The target was a late competence development ComFB family protein from Gammaproteobacteria.

Target sequence: MFQIKNFYEQLVQDYLWKRMEGEREEPWEGFFEDVACLALNRLPCRYVRHTVDLGAHLGDQDFADMESKVAEAVDKAIEQVRTHPRHRD

Starting minibinder: HPMTKVDILEALARRFRREAKYLNEAELRRRVEEAQRRFGLSSREAWLLLEIARNYGDRSLAAGIRRIRRGLEAQ

Co-folded model of the target and the binder:
Amino acid sequence: MFQIKNFYEQLVQDYLWKRMEGEREEPWEGFFEDVACLALNRLPCRYVRHTVDLGAHLGDQDFADMESKVAEAVDKAIEQVRTHPRHRD
Amino acid sequence: HPMTKVDILEALARRFRREAKYLNEAELRRRVEEAQRRFGLSSREAWLLLEIARNYGDRSLAAGIRRIRRGLEAQ
Repeated sequence: MFQIKNFYEQLVQDYLWKRMEGEREEPWEGFFEDVACLALNRLPCRYVRHTVDLGAHLGDQDFADMESKVAEAVDKAIEQVRTHPRHRD
Repeated sequence: HPMTKVDILEALARRFRREAKYLNEAELRRRVEEAQRRFGLSSREAWLLLEIARNYGDRSLAAGIRRIRRGLEAQ
């Protein structure tokens, strides 16, 4: 058994955590999961064995660029989920 | 000689790992943000502190810190 992680999953979760500190309640159960899925599907995959290895080997600007891509993807996903809420399943 | 940035980060990582046992996520993030301001840490460096506190228990903390140090020194 091996374990790998997509580095962008952690960055998306960290950005959403900051958005939740704004004390926004999710509009319905699973809202933030729906947002995370849409955001991750817009982001490239970056698979690693250990997230700290990639985080430490990146330069500061490269990390900031990744954070900016995450912020853009998540903000777009929030807007998309809000304006097109699921009406089935 | 005075402590390098990597030495400062190692000391902070060890401190935050100990504190994480007694703090919820929001409190831990706030303490990391305070350290970021005090020591002029980049967002990446602050993120590394948070990540080590979340993922490395006491038994594996030294290994996590070695991974961080190796990566930072390779730059």

All structures and outcomes below were predicted by computation, and none was measured experimentally.

## Round 1

Tyr22→Gly removed an aromatic side chain from a binder loop that made no persistent contact with the target there. The swap was favored by the calculation, and the variant became the incumbent. Gly22 made no contact either, so the interface did not explain the gain.

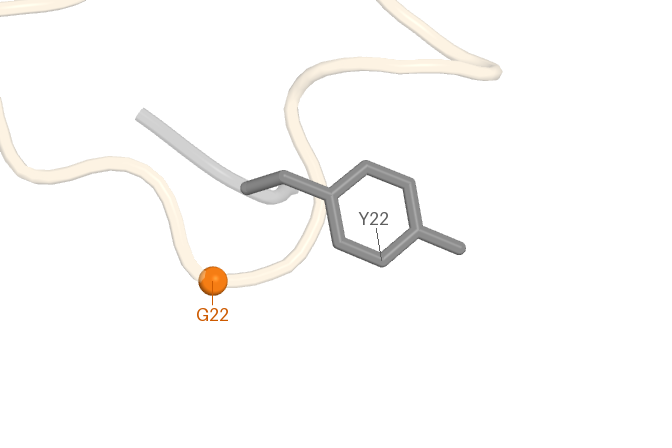
Tyr22→Gly, with no target residue near enough to draw; close-ups show the old side chain in gray, the new in orange and target residues in blue. Each close-up shows one of several predicted models, with close polar atoms joined by dashes; only those that persist from model to model count as bonds in the text.

## Round 2

Arg29→Ala + Arg54→Lys changed two binder arginines that formed salt bridges with target Asp14. Arg29, in helix 2, also lay against target Trp17, and Arg54, in helix 3, against target Gln10. Predicted affinity fell sharply. Ala29 lost contact with the target, while Lys54 kept its salt bridge but left Gln10. Reduced packing may have been responsible, although the two swaps could not be separated.

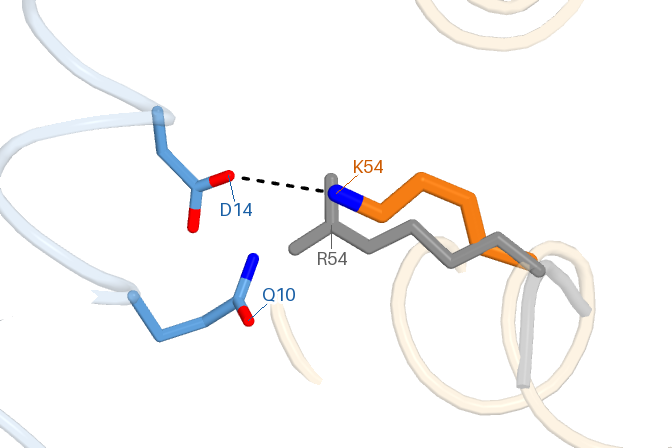
Arg54→Lys with target Gln10 and Asp14.

## Round 3

Ile68→Met replaced a residue in binder helix 4 that rested on target Val52. The change was predicted to be advantageous and was carried forward. Met68 only grazed target Val52 and Ala56, and binder Trp47 and Arg67 lost their contacts with target Gln10 and Val52, respectively. These contacts offered no evident reason for the improvement.

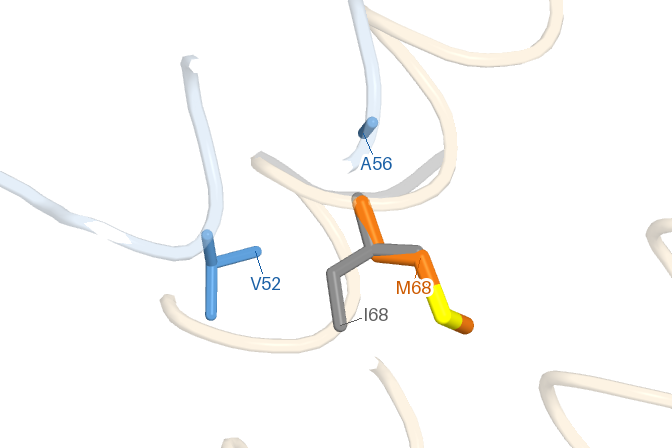
Ile68→Met with target Val52 and Ala56.

## Round 4

Ser43→Ala removed a hydroxyl in binder helix 3 that hydrogen-bonded to target Glu67. Predicted affinity was essentially unchanged, and the incumbent stayed. Ala43 only brushed target Phe63 and Glu67, suggesting that the hydrogen bond contributed little.

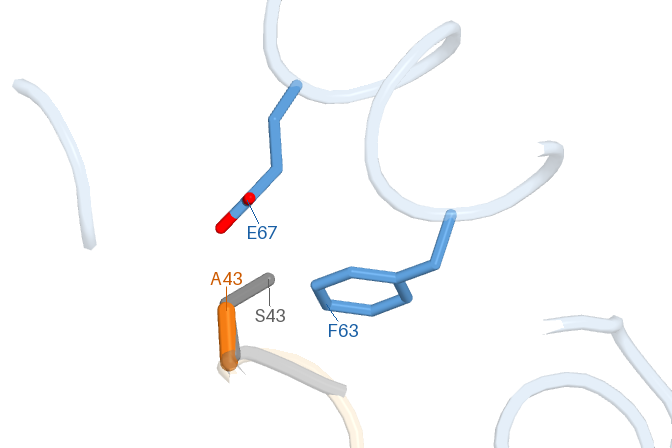
Ser43→Ala with target Phe63 and Glu67.

## Round 5

Arg44→Met altered binder helix 3, where the arginine hydrogen-bonded to the target backbone at Gly55, Ala56 and Leu58, formed a salt bridge with Asp60 and lay along the surface as far as Phe63. The calculation strongly disfavored the swap. Met44 still touched target Gly55 and Phe63 but made none of the polar interactions. This site probably needed the guanidinium group, which can donate hydrogen bonds to backbone carbonyls while pairing with a carboxylate.

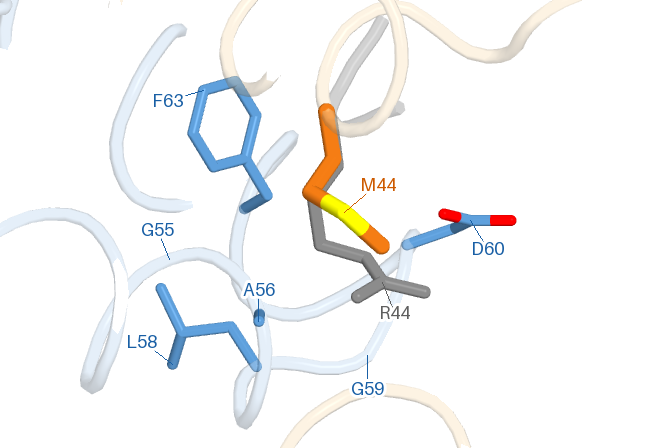
Arg44→Met with target Gly55, Ala56, Leu58, Gly59, Asp60 and Phe63.

## Round 6

Arg29→Met exchanged the binder residue that paired with target Asp14 and leaned on Trp17. It was predicted to be tolerated, with no gain over the incumbent. Met29 gave up both partners and settled against target Lys18. The salt bridge thus appeared dispensable, perhaps because another long side chain could find alternative packing.

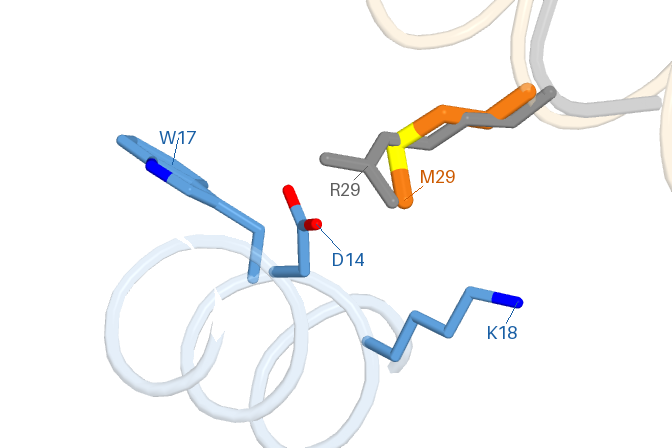
Arg29→Met with target Asp14, Trp17 and Lys18.

## Round 7

Glu34→Ala removed a charge from binder helix 2, at a position without lasting target contact. The calculation was indifferent, and the swap was not kept. Ala34 also stayed clear of the target, consistent with a position outside the interface.

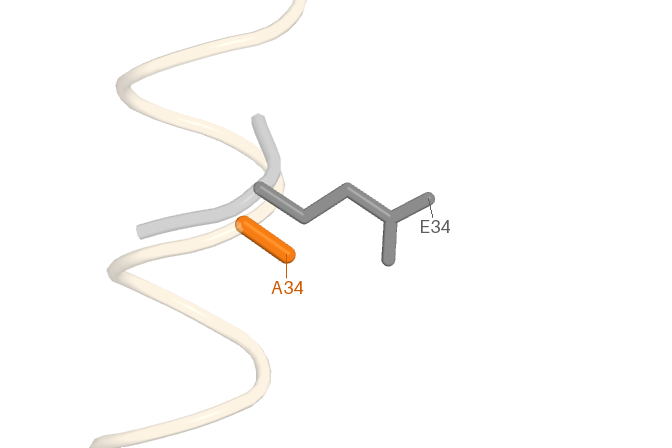
Glu34→Ala, with no target residue near enough to draw.

## Round 8

Arg44→Gln + Arg54→His replaced the binder arginine that held the target backbone and Asp60, along with the one that engaged target Gln10 and Asp14. The pair was predicted to be severely damaging. Gln44 retained hydrogen bonds to the backbone of target Gly55 and Leu58 and contact with Phe63, while His54 scarcely reached Gln10. Both salt bridges were gone, a plausible cause that could not be assigned to either swap alone.

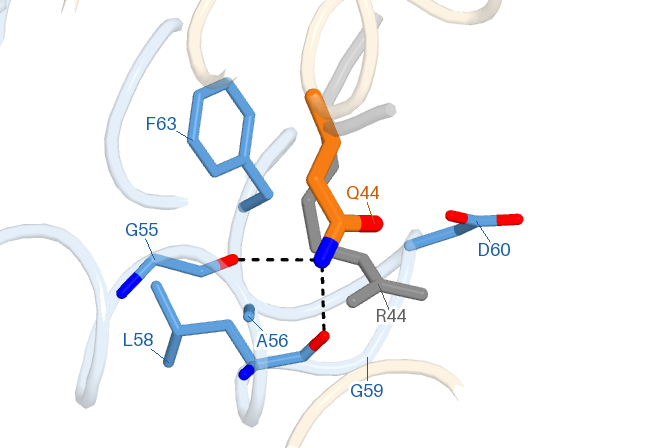
Arg44→Gln with target Gly55, Ala56, Leu58, Gly59, Asp60 and Phe63.

## Round 9

Arg44→Gly + Gln75→Phe removed the side chain that bound the target backbone and Asp60, and changed the binder's last residue, which hydrogen-bonded to the backbone of target His57. A large drop in predicted affinity followed. Gly44 had only a marginal contact with target Phe63, and Phe75 lay against His57 without the hydrogen bond. Given round 5, losing Arg44 was probably sufficient; the effect of Phe75 remained unknown.

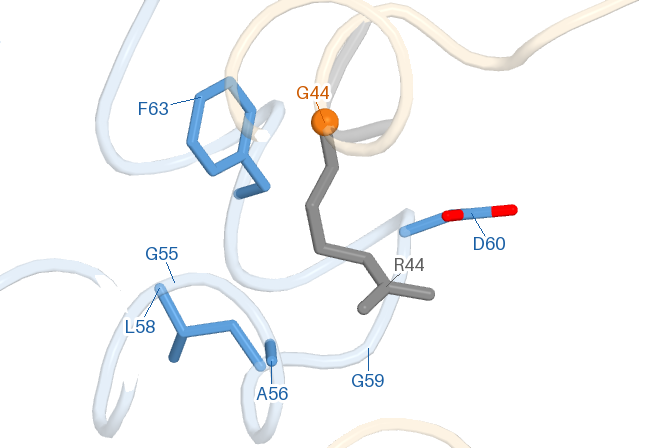
Arg44→Gly with target Gly55, Ala56, Leu58, Gly59, Asp60 and Phe63.

## Round 10

Arg44→Phe + Arg54→Leu put hydrophobic residues in place of the binder arginines paired with target Asp60 and Asp14, respectively. The combination was heavily disfavored by the calculation. The binder could not be placed reliably, so no new contacts could be read. Neither replacement could form a salt bridge or donate side-chain hydrogen bonds, which may have left the binder poorly anchored.

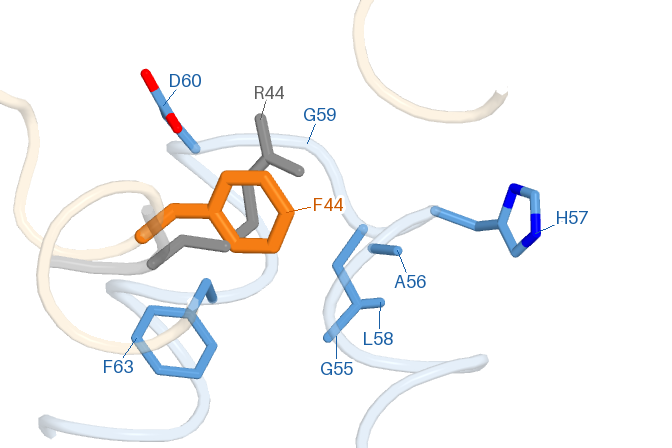
Arg44→Phe with target Gly55, Ala56, His57, Leu58, Gly59, Asp60 and Phe63.

## Round 11

Trp47→Phe + Leu72→Met changed two hydrophobic binder residues. Trp47, in helix 3, sat against target Phe7, Leu11, Thr51 and Phe63 and hydrogen-bonded to Asp14; Leu72, in helix 4, touched target Ala56. Predicted affinity rose, and this variant became the incumbent.

Phe47 contacted target Phe7, Gln10, Leu11 and Phe63 without the hydrogen bond, and Met72 remained on Ala56. Binder Asn55 gained a hydrogen bond to target Lys5, and binder Ala26 and Glu51 gained contacts with target Trp17 and Gln10, respectively, while binder Glu51 and Tyr56 left target Val52. The smaller ring may have let the binder seat better on this largely nonpolar patch, but neither swap was tested alone.

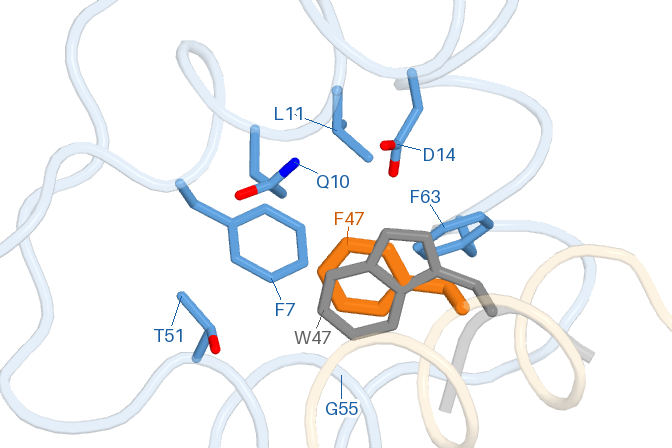
Trp47→Phe with target Phe7, Gln10, Leu11, Asp14, Thr51, Gly55 and Phe63.

## Round 12

Gly64→Ser added a small side chain to binder helix 4, where the glycine had only glancing contact with target Val52. The prediction was of substantial damage. Ser64 was similarly peripheral, but binder Asn55 lost its hydrogen bond to target Lys5, binder Arg54 left target Gln10, and binder Ile52 met target Val52. These indirect changes suggested that the added bulk shifted the binder's helices.

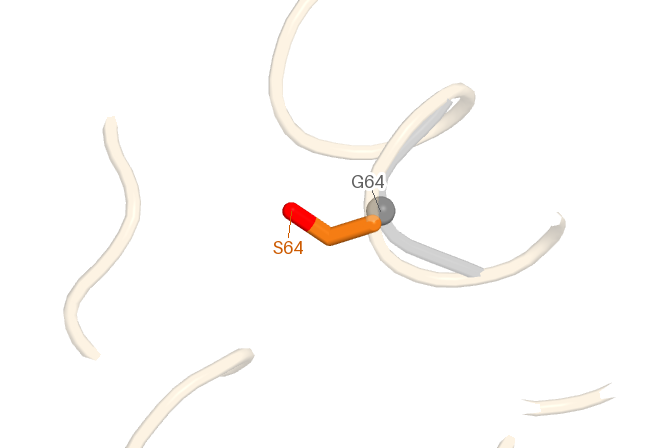
Gly64→Ser, with no target residue near enough to draw.

## Round 13

Leu48→Phe enlarged a residue in binder helix 3 that covered target Val52, Gly55 and Ala56. Predicted affinity declined steeply. Phe48 kept the same partners, but binder Arg44, Asn55 and Met72 lost contact with target Gly55, Lys5 and Ala56, respectively, and binder Glu51 approached the like-charged target Asp14. The ring was probably too bulky for this closely fitted surface and displaced its neighbors.

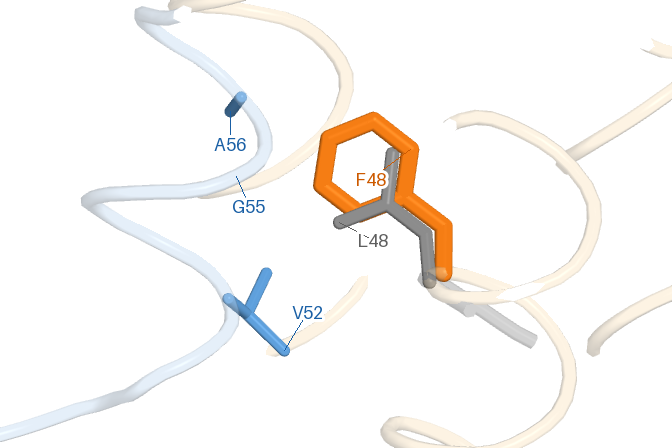
Leu48→Phe with target Val52, Gly55 and Ala56.

## Round 14

Arg29→Val placed a short, branched residue where the binder had reached target Asp14 and Trp17. The swap was strongly disfavored by the calculation. Val29 made no stable target contact, and binder Arg54 lost its contact with target Gln10. Since methionine had been tolerated, reach seemed to matter more than charge, though valine's poor helix propensity may also have contributed.

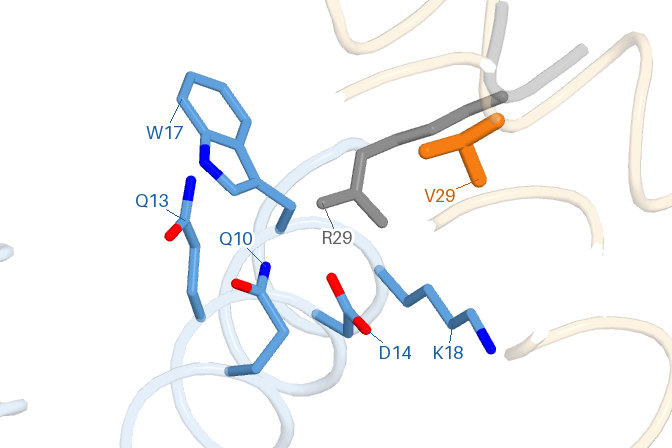
Arg29→Val with target Gln10, Gln13, Asp14, Trp17 and Lys18.

## Round 15

Ala26→Gly + Gly64→Ser combined a swap in binder helix 2, where alanine touched target Trp17, with one at the glycine skimming target Val52. Together they were predicted to be highly damaging. Gly26 hardly met Trp17, and Ser64 remained marginal. The binder contacts of Arg54 with target Gln10 and Asn55 with target Lys5 disappeared as in round 12, suggesting that Ser64 could account for the loss.

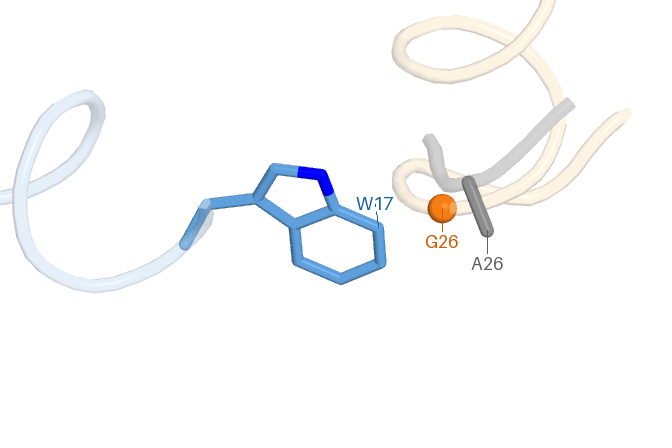
Ala26→Gly with target Trp17.

## Round 16

Asp7→Glu + Arg67→Leu changed a noncontacting residue in binder helix 1 and an arginine in helix 4 that hydrogen-bonded to target His50 and formed a salt bridge with Asp53. Predicted affinity held about level, so neither swap was retained. Glu7 stayed away from the target, Leu67 rested against His50 and Asp53, and binder Ile52 gained contact with target Val52. Packing may have substituted for the polar interactions.

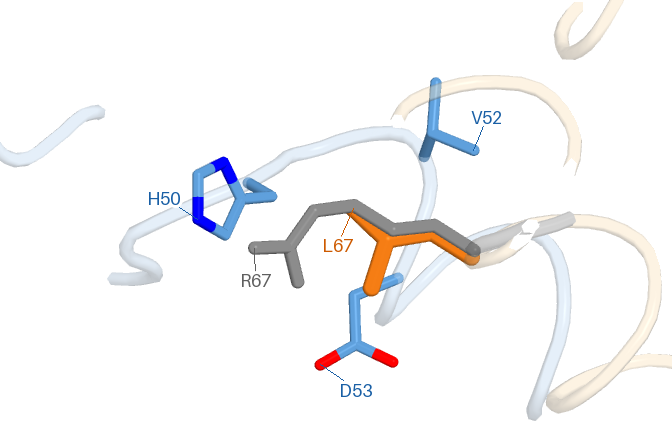
Arg67→Leu with target His50, Val52 and Asp53.

## Round 17

Ser42→Thr added a methyl group to a binder loop residue that hydrogen-bonded to target Asp60. The swap was predicted to be tolerated but did not displace the incumbent. Thr42 kept the bond and added packing against Asp60; conserving the hydroxyl probably made the two residues equivalent.

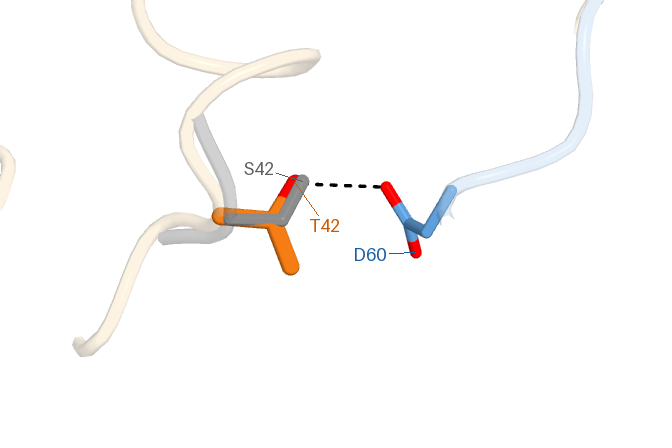
Ser42→Thr with target Asp60.

## Round 18

Ala26→Gly, on its own, removed the binder methyl group lying against target Trp17. The calculation found no appreciable difference, and the incumbent was retained. Gly26 made only faint contact with Trp17, implying that this packing mattered little and that Ser64 had driven the loss in round 15.

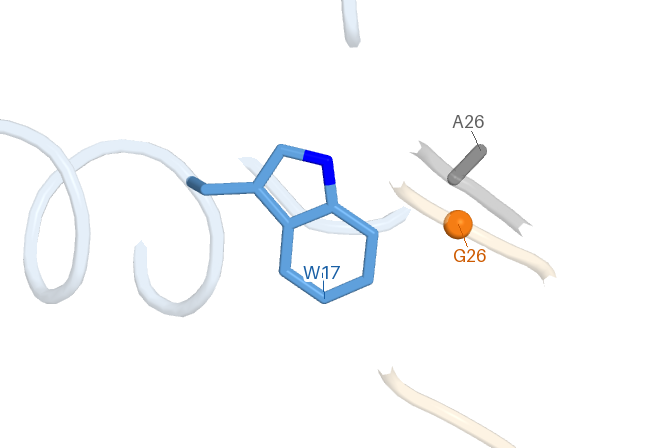
Ala26→Gly with target Trp17.

## Final design and interface preferences

The best design came from round 11 and carried Tyr22→Gly + Trp47→Phe + Ile68→Met + Leu72→Met. Its predicted affinity was far above that of the starting design, and its interface was modelled with confidence.

Final sequence: HPMTKVDILEALARRFRREAKGLNEAELRRRVEEAQRRFGLSSREAFLLLEIARNYGDRSLAAGIRRMRRGMEAQ

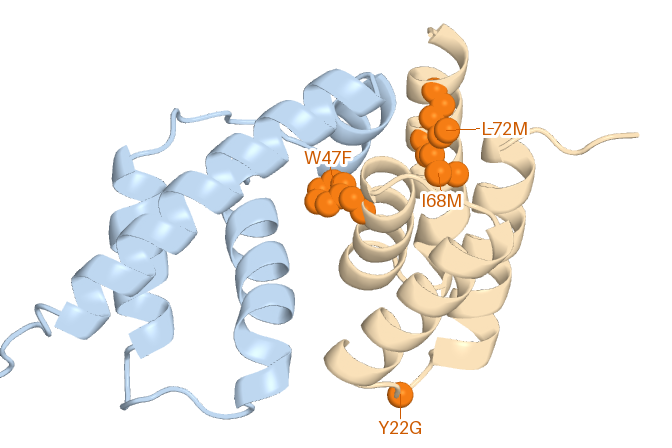
The final complex, with the target in pale blue, the binder in pale orange and side chains that differ from the start as orange spheres.

The predictions favored an interface centered on binder helix 3. Arginine at position 44 engaged the target backbone at Gly55, Ala56 and Leu58 together with Asp60, and every variant lacking it was strongly disfavored. An aromatic ring at 47 covered target Phe7, Leu11 and Phe63, with phenylalanine favored in combination with Met72. Leucine at 48 suited target Val52, Gly55 and Ala56. Near target Asp14 and Trp17, binder position 29 called for a long side chain, either arginine or methionine. Arg54 also paired with Asp14 and appeared worth keeping, although it was never changed alone.

Glycine at binder position 22 and methionine at 68 were favored for reasons the contacts did not reveal, while positions 7, 26, 34, 42, 43 and 67 tolerated the swaps tried. The predictions argued against removing Arg44, shortening residue 29, or adding bulk at Leu48 or Gly64.